# Antibody mutations at the surface of an Alba-like protein

The target was a DNA/RNA-binding protein Alba-like domain-containing protein from Euplotidae, possibly a single domain of it. Its binding site comprised a basic loop with an adjoining strand, a helix bearing aromatic residues, and a helix near the C-terminus.

Target sequence: MEGGEQHPSENLIRVSLKRNWTFYTFLAKKLLHDHEVVELHALDTAIANAVEAAECLIHNGYATLEKMHTDSVEMKRNHGGTIAKAKIFIHLKRTKDFQAIYDSYEKERNERLQSQGIEQEA

Starting antibody Fv: VH: EVQLVESGGGLVQPGGSLRLSCAASGFSLRDYYMHWVRQAPGKGLEWVASISLEYGLISYADSVKGRFTISADTSKNTAYLQMNSLRAEDTAVYYCARDLSDGDDGVAYFLYWGQGTLVTVSS VL: DIQMTQSPSSLSASVGDRVTITCRASQSTLDFLAWYQQKPGKAPKLLIYSADKLVSGVPSRFSGSRSGTDFTLTISSLQPEDFATYYCQQDGLSPVGVTFGQGTKVEIK

In silico complex, binder last:
């Protein structure tokens, strides 16, 4: 697993620092629309992004924290040997209210994007 | 109303340097991802670089990484592309572009474009 | 990197024809895909975002669709002003970076 890689078709989001945490919140909403449980995985310095995205989703009522655990993974170094890096696994389960909250969010987002397109036509 | 105006293109020798500017009006540069996209004569579009000041994110195409630097100055509401170690294959019209949305989802859709500025790298 | 394979590279059609242009992504990009029109000497113009959302003010004869990793731009009844080159563009899930299809030149007979 490498920073910036995504494989969303399997309800798994590999969180990195190549995108801000709001991108992962947005991606998680789209996957929660199709999956009851979505997983956020992050290594090392990307863990903060994963935690922030998860907390945003929980706080705004999209999901509940189903499970969270950590691990240490060995990574090879340029000069030989290995270094252990922390990894987090966050399992988010969509709430019963998810669809209503999501529909409201999508409506507001679509209206905002449509208003931007009006300026292009002048 | 949103407007982007590029400047700084011209003729330059291989190995030389050039700095492009993109003056923005009608919005705050701080609130949107800004991009450079280039097009070699008679060829297709190639994304070059992106910057978000709000999120502190910068990215480059592999073809320019290490040679080009994207930056922005909020006091002048202007984005820049510093191009070093120029090669003949960098010859193109360079466009600056702004995203469709204020970028909270981080997906690039280039809604506003400047008129482009021609960079020619030739002996 | 996500590769965008756009087809055809060029086509000729008559006014009134239905024109279909396709892009295939080498891996999933969800609906993070845009279509652009570019006329000679001009900057590209965004037509479609999120695979099937029409930008306000773009004529309704333009539409976009997605089936898995296959994306389609359709012009339901070609007009003389639709002579242009069309590009798809993704901002995919991995790795970070924007890629365009190679373009489709539409010529009006």
């Amino acid at each position: 697993m490498e920073g910036g890689e995504q494989h969303p078709s399997e309800n798994l989001i590999r969180v990195s620092l190549k995108r801000n945490w709001t991108f992962y919140t947005f991606l998680a909403k789209k996957l929660l629309h199709d999956h009851e449980v979505v997983e956020l995985h992050a290594l090392d310095t990307a863990i903060a992004n994963a935690v922030e995205a998860a907390e945003c989703l929980i706080h705004n009522g999209y999901a509940t924290l189903e499970k969270m655990h950590t691990d240490s993974v060995e990574m090879k170094r340029n000069h030989g040997g290995t270094i252990a890096k922390a990894k987090i696994f966050i399992h988010l389960k969509r709430t019963k209210d998810f669809q209503a909250i999501y529909d409201s969010y999508e409506k507001e987002r679509n209206e905002r994007l449509q208003s931007q397109g009006i300026e292009q036509e002048a | 109303e949103v407007q982007l105006v590029e400047s700084g293109g011209g003729l330059v020798q291989p190995g030389g340097s050039l700095r492009l500017s993109c003056a923005a009006s009608g919005f705050s540069l701080r609130d949107y991802y800004m991009h450079w996209v280039r097009q070699a004569p008679g060829k297709g579009l190639e994304w070059v670089a992106s910057i978000s000041l709000e999120y502190g994110l910068i990215s480059y195409a592999d073809s320019v990484k290490g040679r080009f630097t994207i930056s922005a100055d909020t006091s002048k509401n202007t984005a820049y592309l510093q191009m070093n170690s120029l090669r003949a294959e960098d010859t193109a019209v360079y466009y600056c572009a702004r995203d469709l949305s204020d970028g909270d989802d981080g997906v690039a859709y280039f809604l506003y474009w400047g008129q482009g500025t021609l960079v020619t790298v030739s002996s | 990197d996500i590769q965008m394979t756009q087809s055809p590279s060029s086509l000729s059609a008559s006014v009134g024809d239905r024109v279909t242009i396709t892009c295939r992504a080498s891996q999933s990009t969800l609906d993070f895909l845009a279509w652009y029109q570019q006329k000679p000497g001009k900057a590209p113009k965004l037509l479609i975002y999120s695979a099937d959302k029409l930008v306000s003010g773009v004529p309704s004869r333009f539409s976009g669709s997605r089936s898995g990793t296959d994306f389609t731009l359709t012009i339901s009844s070609l007009q003389p002003e639709d002579f242009a080159t069309y590009y798809c563009q993704q901002d995919g899930l991995s790795p970070v970076g924007v890629t365009f299809g190679q373009g489709t030149k539409v010529e009006i007979k």

Antibody residues carry the prefix HC (heavy chain) or LC (light chain) and are numbered sequentially along each chain; unprefixed residues belong to the target. All structures and binding effects described here were predicted by computation, and none was measured experimentally. Each candidate was built on and compared with the baseline, the best design up to that point.

## CDR-L2 and CDR-H2

The first candidate carried LC Val55Leu, at a CDR-L2 position resting against Gly117 of the C-terminal helix. It ranked better and became the baseline. Leucine kept that contact and LC Ser56 gained a backbone hydrogen bond to Gln114, although HC Asp102 and HC Asp104 lost their salt bridges to Arg112. The longer side chain may have better filled the space beside the glycine.

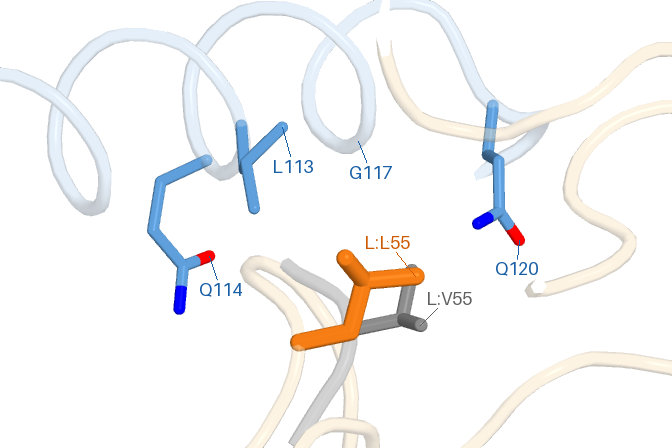
LC Val55Leu is shown with the old side chain in gray, the new one in orange, and target residues Leu113, Gln114, Gly117 and Gln120 in blue. Each close-up shows one of several predicted models, with close polar atoms joined by dashes; the text goes by what most predictions agree on, which may be fewer bonds.

HC Tyr55Asn replaced a CDR-H2 ring that lay against Asn20 in the basic loop. The mutation was predicted to be advantageous and was carried forward. Asparagine still touched Asn20, HC Tyr33 lost a hydrogen bond to that residue, and HC Asp104 regained its bridge to Arg112. A compact polar group perhaps suited this polar loop better than a bulky ring.

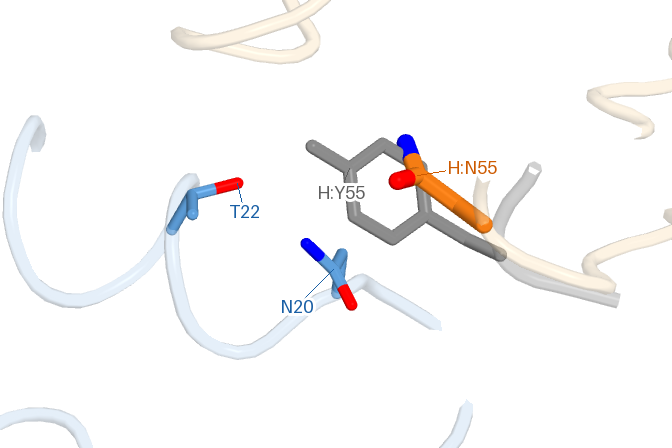
HC Tyr55Asn is shown beside target Asn20 and Thr22.

## CDR-H3 and CDR-L3

HC Asp105Glu and LC Val96Pro were introduced together. The CDR-H3 aspartate had contacted Phe26 and paired with Arg109, while the CDR-L3 valine had touched Lys18. The candidate ranked about level with the baseline and was not adopted. Glutamate kept both partners and added a hydrogen bond to Tyr105 and a salt bridge to Arg112, while proline met Lys18 and Arg19. HC Asp104 lost its own Arg112 bridge, so the gains may have been partly an exchange.

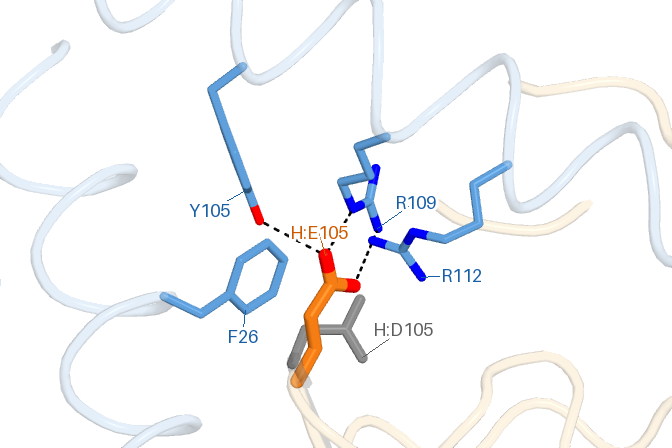
HC Asp105Glu appears with target Phe26, Tyr105, Arg109 and Arg112.

The next candidate combined LC Pro95Glu with LC Val96Pro in CDR-L3, where the original proline had only grazed Lys18 and the valine had rested against it. This pair ranked better, and both mutations entered the baseline. LC Glu95 formed a salt bridge with Lys18, and LC Pro96 contacted Lys18 and Arg19. New backbone hydrogen bonds joined LC Leu93 to Arg19 and LC Ser94 to Tyr24. Charge pairing and an altered loop shape plausibly helped, but neither mutation was tested alone.

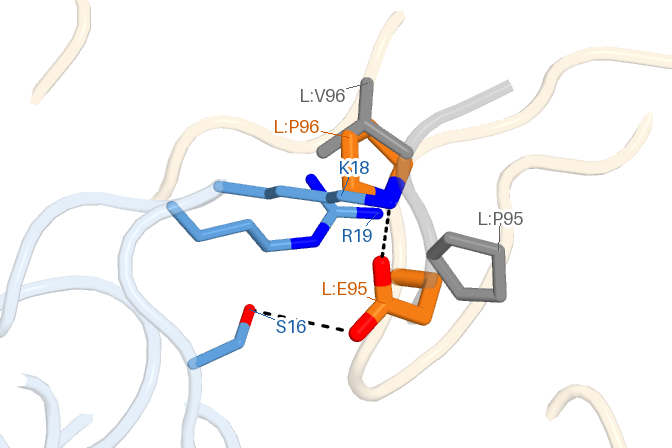
LC Pro95Glu and LC Val96Pro are drawn with target Ser16, Lys18 and Arg19.

## CDR-H3 and the C-terminal helix

HC Leu100Phe and HC Asp102Glu together altered a leucine that touched Leu113 and an aspartate that paired with Arg112. The ranking hardly moved, and the baseline stood. Phenylalanine reached Leu113 and Gln116, but glutamate found no stable partner and HC Tyr32 lost its contacts with Gln116. Gains and losses may have offset each other.

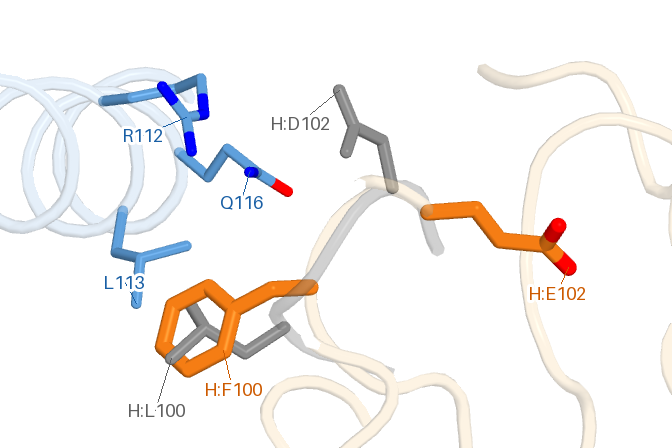
HC Leu100Phe and HC Asp102Glu are shown with target Arg112, Leu113 and Gln116.

HC Asp105Glu was then tested alone, again replacing the aspartate that met Phe26 and Arg109. It was predicted to be tolerated, without benefit, and was not kept. The longer acid once more reached Tyr105 and Arg112, while packing was lost between LC Tyr49 and Gln114 and between LC Leu93 and Leu27. Either acid apparently satisfied this basic patch.

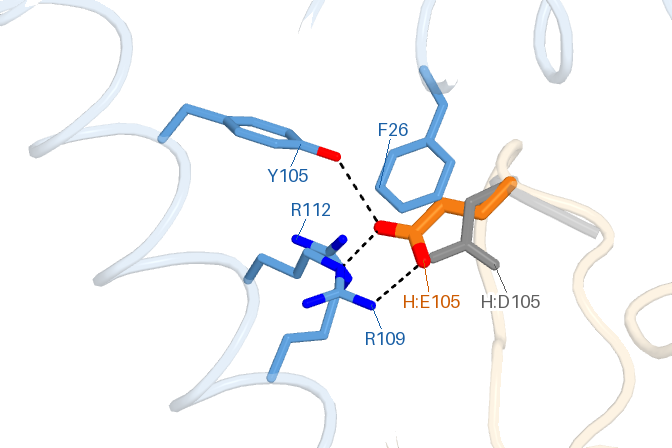
HC Asp105Glu is drawn among target Phe26, Tyr105, Arg109 and Arg112.

HC Ser101Thr added a methyl group to a residue in marginal contact with Arg112 and Leu113. The candidate ranked much like the baseline, which was retained. Threonine settled against Leu113, but HC Gly106 lost its backbone hydrogen bond to Arg19, possibly cancelling a small packing gain.

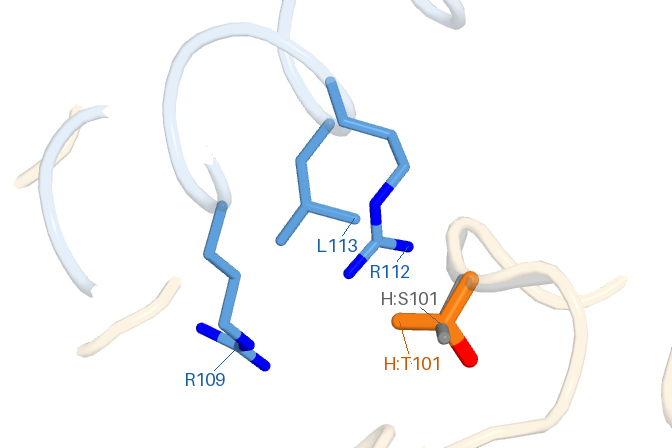
HC Ser101Thr appears beside target Arg109, Arg112 and Leu113.

HC Asp99Asn removed the charge from a CDR-H3 residue with no persistent target contact. The predicted effect was neutral, and the mutation was set aside. Asparagine likewise found no partner, and the bond from HC Gly106 to Arg19 was lost. The charge here seemed to matter little.

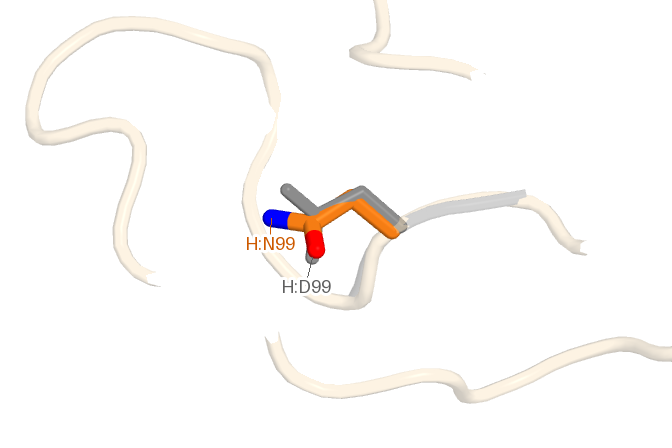
HC Asp99Asn is shown with no target residue near enough to draw.

HC Leu100Ile moved the branch point of the side chain lying on Leu113. It was predicted to be tolerated but did not displace the baseline. Isoleucine touched Leu113 and Gln116, as phenylalanine had, suggesting that this position accepted several hydrophobic shapes.

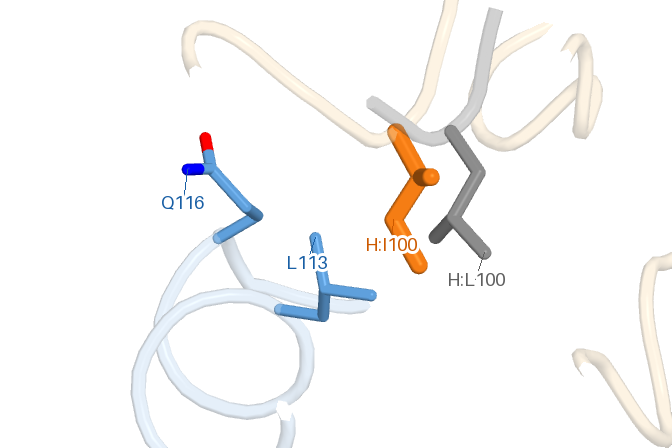
HC Leu100Ile is drawn with target Leu113 and Gln116.

## The flanks of the interface

In CDR-H2, HC Leu57Phe enlarged a side chain that lay across Lys18, Arg19 and Asn20. The candidate ranked worse, so leucine stayed. Phenylalanine kept the first two contacts but lost Asn20, and LC Tyr49 lost a hydrogen bond to Asn110. The rigid ring probably followed the loop's contour less well.

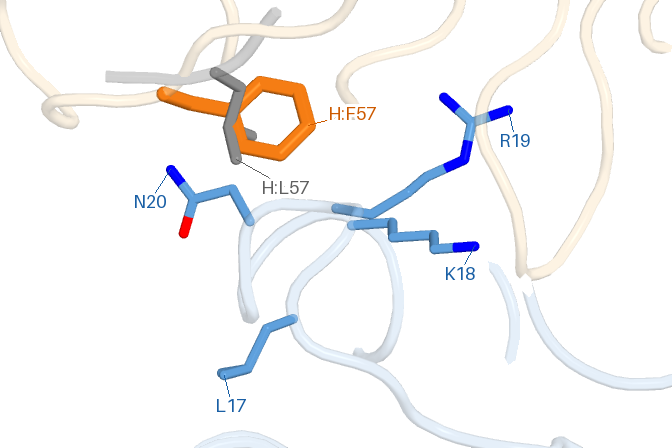
HC Leu57Phe is shown beside target Leu17, Lys18, Arg19 and Asn20.

HC Tyr112Asn shortened a residue at the end of CDR-H3 that only brushed Gln116. The ranking was essentially unchanged, and tyrosine was retained. Asparagine formed a hydrogen bond to Gln120, while HC Tyr32 lost its packing against Gln116 and HC Gly106 its bond to Arg19. These shifts may have balanced out.

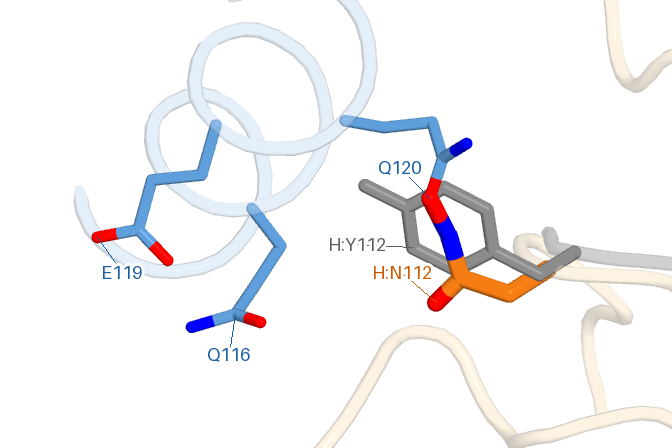
HC Tyr112Asn appears with target Gln116, Glu119 and Gln120.

LC Leu54Gly removed the side chain from a CDR-L2 residue whose backbone bonded to Gln114. Predicted to be neutral, the mutation was not carried forward. Glycine preserved that bond, which likely explained the tolerance, although other hydrogen bonds to Gln114 and Gln116 were rearranged.

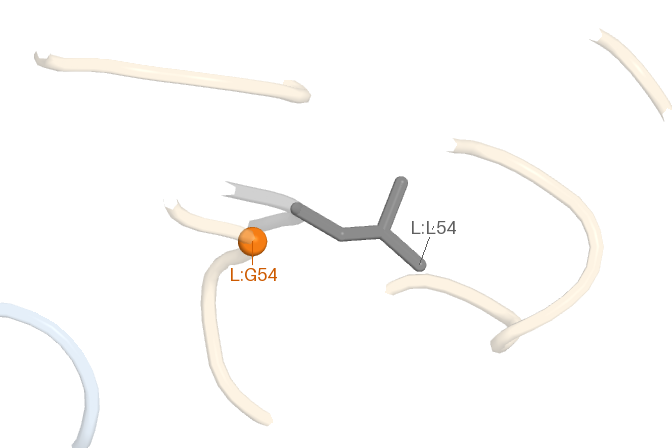
LC Leu54Gly is shown with no target residue within drawing range.

## CDR-L3 and CDR-L1

LC Glu95Asp shortened the CDR-L3 acid that paired with Lys18. The candidate ranked on a par with the baseline, so glutamate remained. Aspartate kept the salt bridge and added a hydrogen bond to Ser16 and a backbone bond to Arg19. Charge therefore appeared more relevant than length.

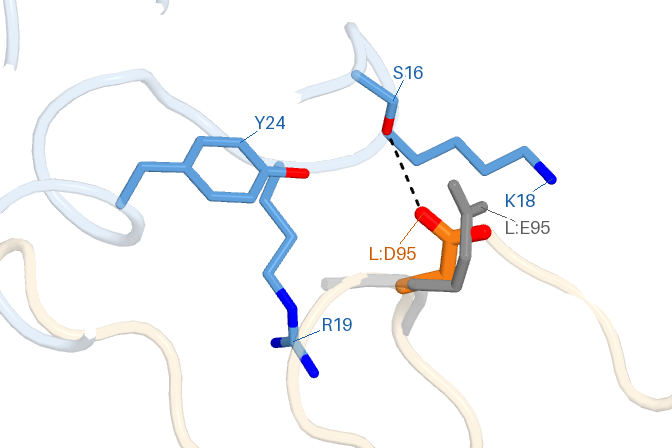
LC Glu95Asp is drawn with target Ser16, Lys18, Arg19 and Tyr24.

LC Phe32Ile replaced a CDR-L1 ring that contacted Phe23, Phe26, Leu27 and Lys30 on the aromatic helix. The change was predicted to be tolerated but offered no gain and was dropped. Isoleucine reached only Phe26, while HC Val107 picked up Phe23. That may have compensated in part, but the contacts did not fully explain the unchanged ranking.

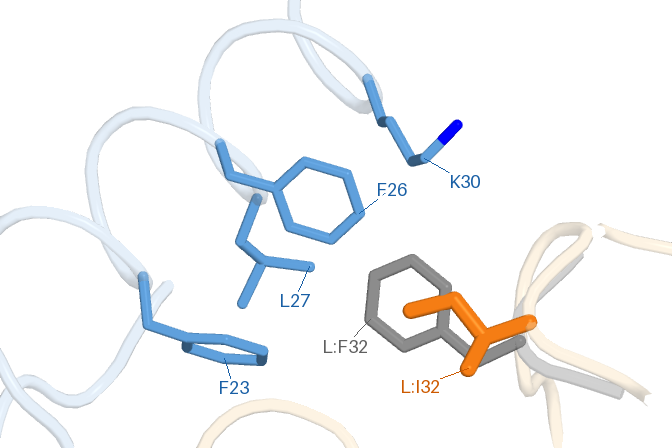
LC Phe32Ile appears with target Phe23, Phe26, Leu27 and Lys30.

LC Asp31Tyr exchanged the CDR-L1 acid that bridged to Lys30 for an aromatic residue. It was predicted to be damaging and was rejected. Tyrosine made only glancing contact with Phe26 and Lys30, and the antibody shifted on the target. CDR-H3 gained contacts along the C-terminal helix, but hydrogen bonds from HC Tyr32 to Gln116 and from HC Asp104 to Thr22 disappeared. The lost salt bridge, the added bulk or both may have unsettled the orientation.

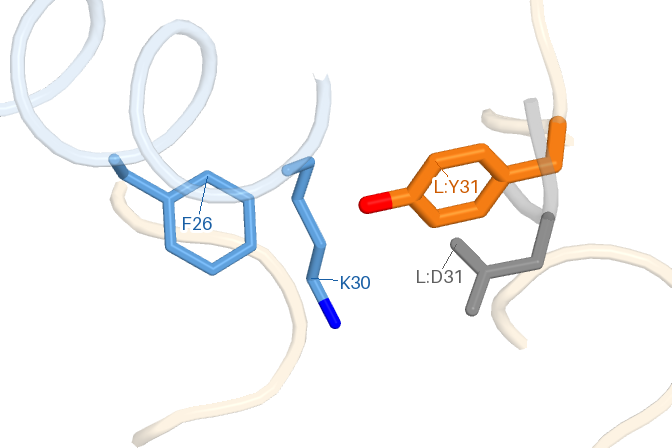
LC Asp31Tyr is shown beside target Phe26 and Lys30.

## The interface as a whole

The best design carried HC Tyr55Asn, LC Val55Leu, LC Pro95Glu and LC Val96Pro. It ranked far better than the starting antibody, and its interface was predicted with confidence.

Final sequence: VH: EVQLVESGGGLVQPGGSLRLSCAASGFSLRDYYMHWVRQAPGKGLEWVASISLENGLISYADSVKGRFTISADTSKNTAYLQMNSLRAEDTAVYYCARDLSDGDDGVAYFLYWGQGTLVTVSS VL: DIQMTQSPSSLSASVGDRVTITCRASQSTLDFLAWYQQKPGKAPKLLIYSADKLLSGVPSRFSGSRSGTDFTLTISSLQPEDFATYYCQQDGLSEPGVTFGQGTKVEIK

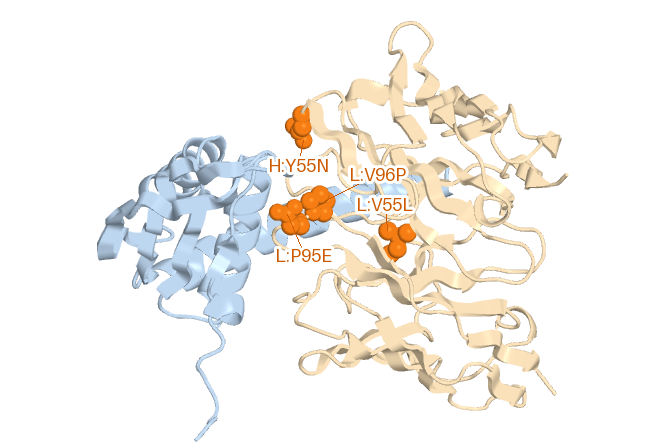
The whole final complex is shown with the target in pale blue, the antibody in pale orange and the mutated side chains as orange spheres.

The predictions favored acids facing the target's basic residues: LC Glu95 (or aspartate) at Lys18, LC Asp91 at Arg19, LC Asp31 at Lys30, HC Asp105 (or glutamate) at Arg109, and HC Asp102 and HC Asp104 at Arg112. Of these, LC Asp91 and HC Asp104 were never varied, so their roles rested on modelled contacts alone. Along the basic loop, the preferred residues were a small polar HC Asn55, an aliphatic HC Leu57, and LC Pro96 alongside its acidic neighbor.

On the helices, the predictions favored LC Leu55 against Gly117 and accepted different hydrophobic side chains at HC position 100, facing Leu113, and LC position 32, facing Phe26. The changes to avoid were bulky aromatic replacements of HC Leu57 and LC Asp31. Extra contacts alone were a poor guide, since several candidates gained them without ranking better.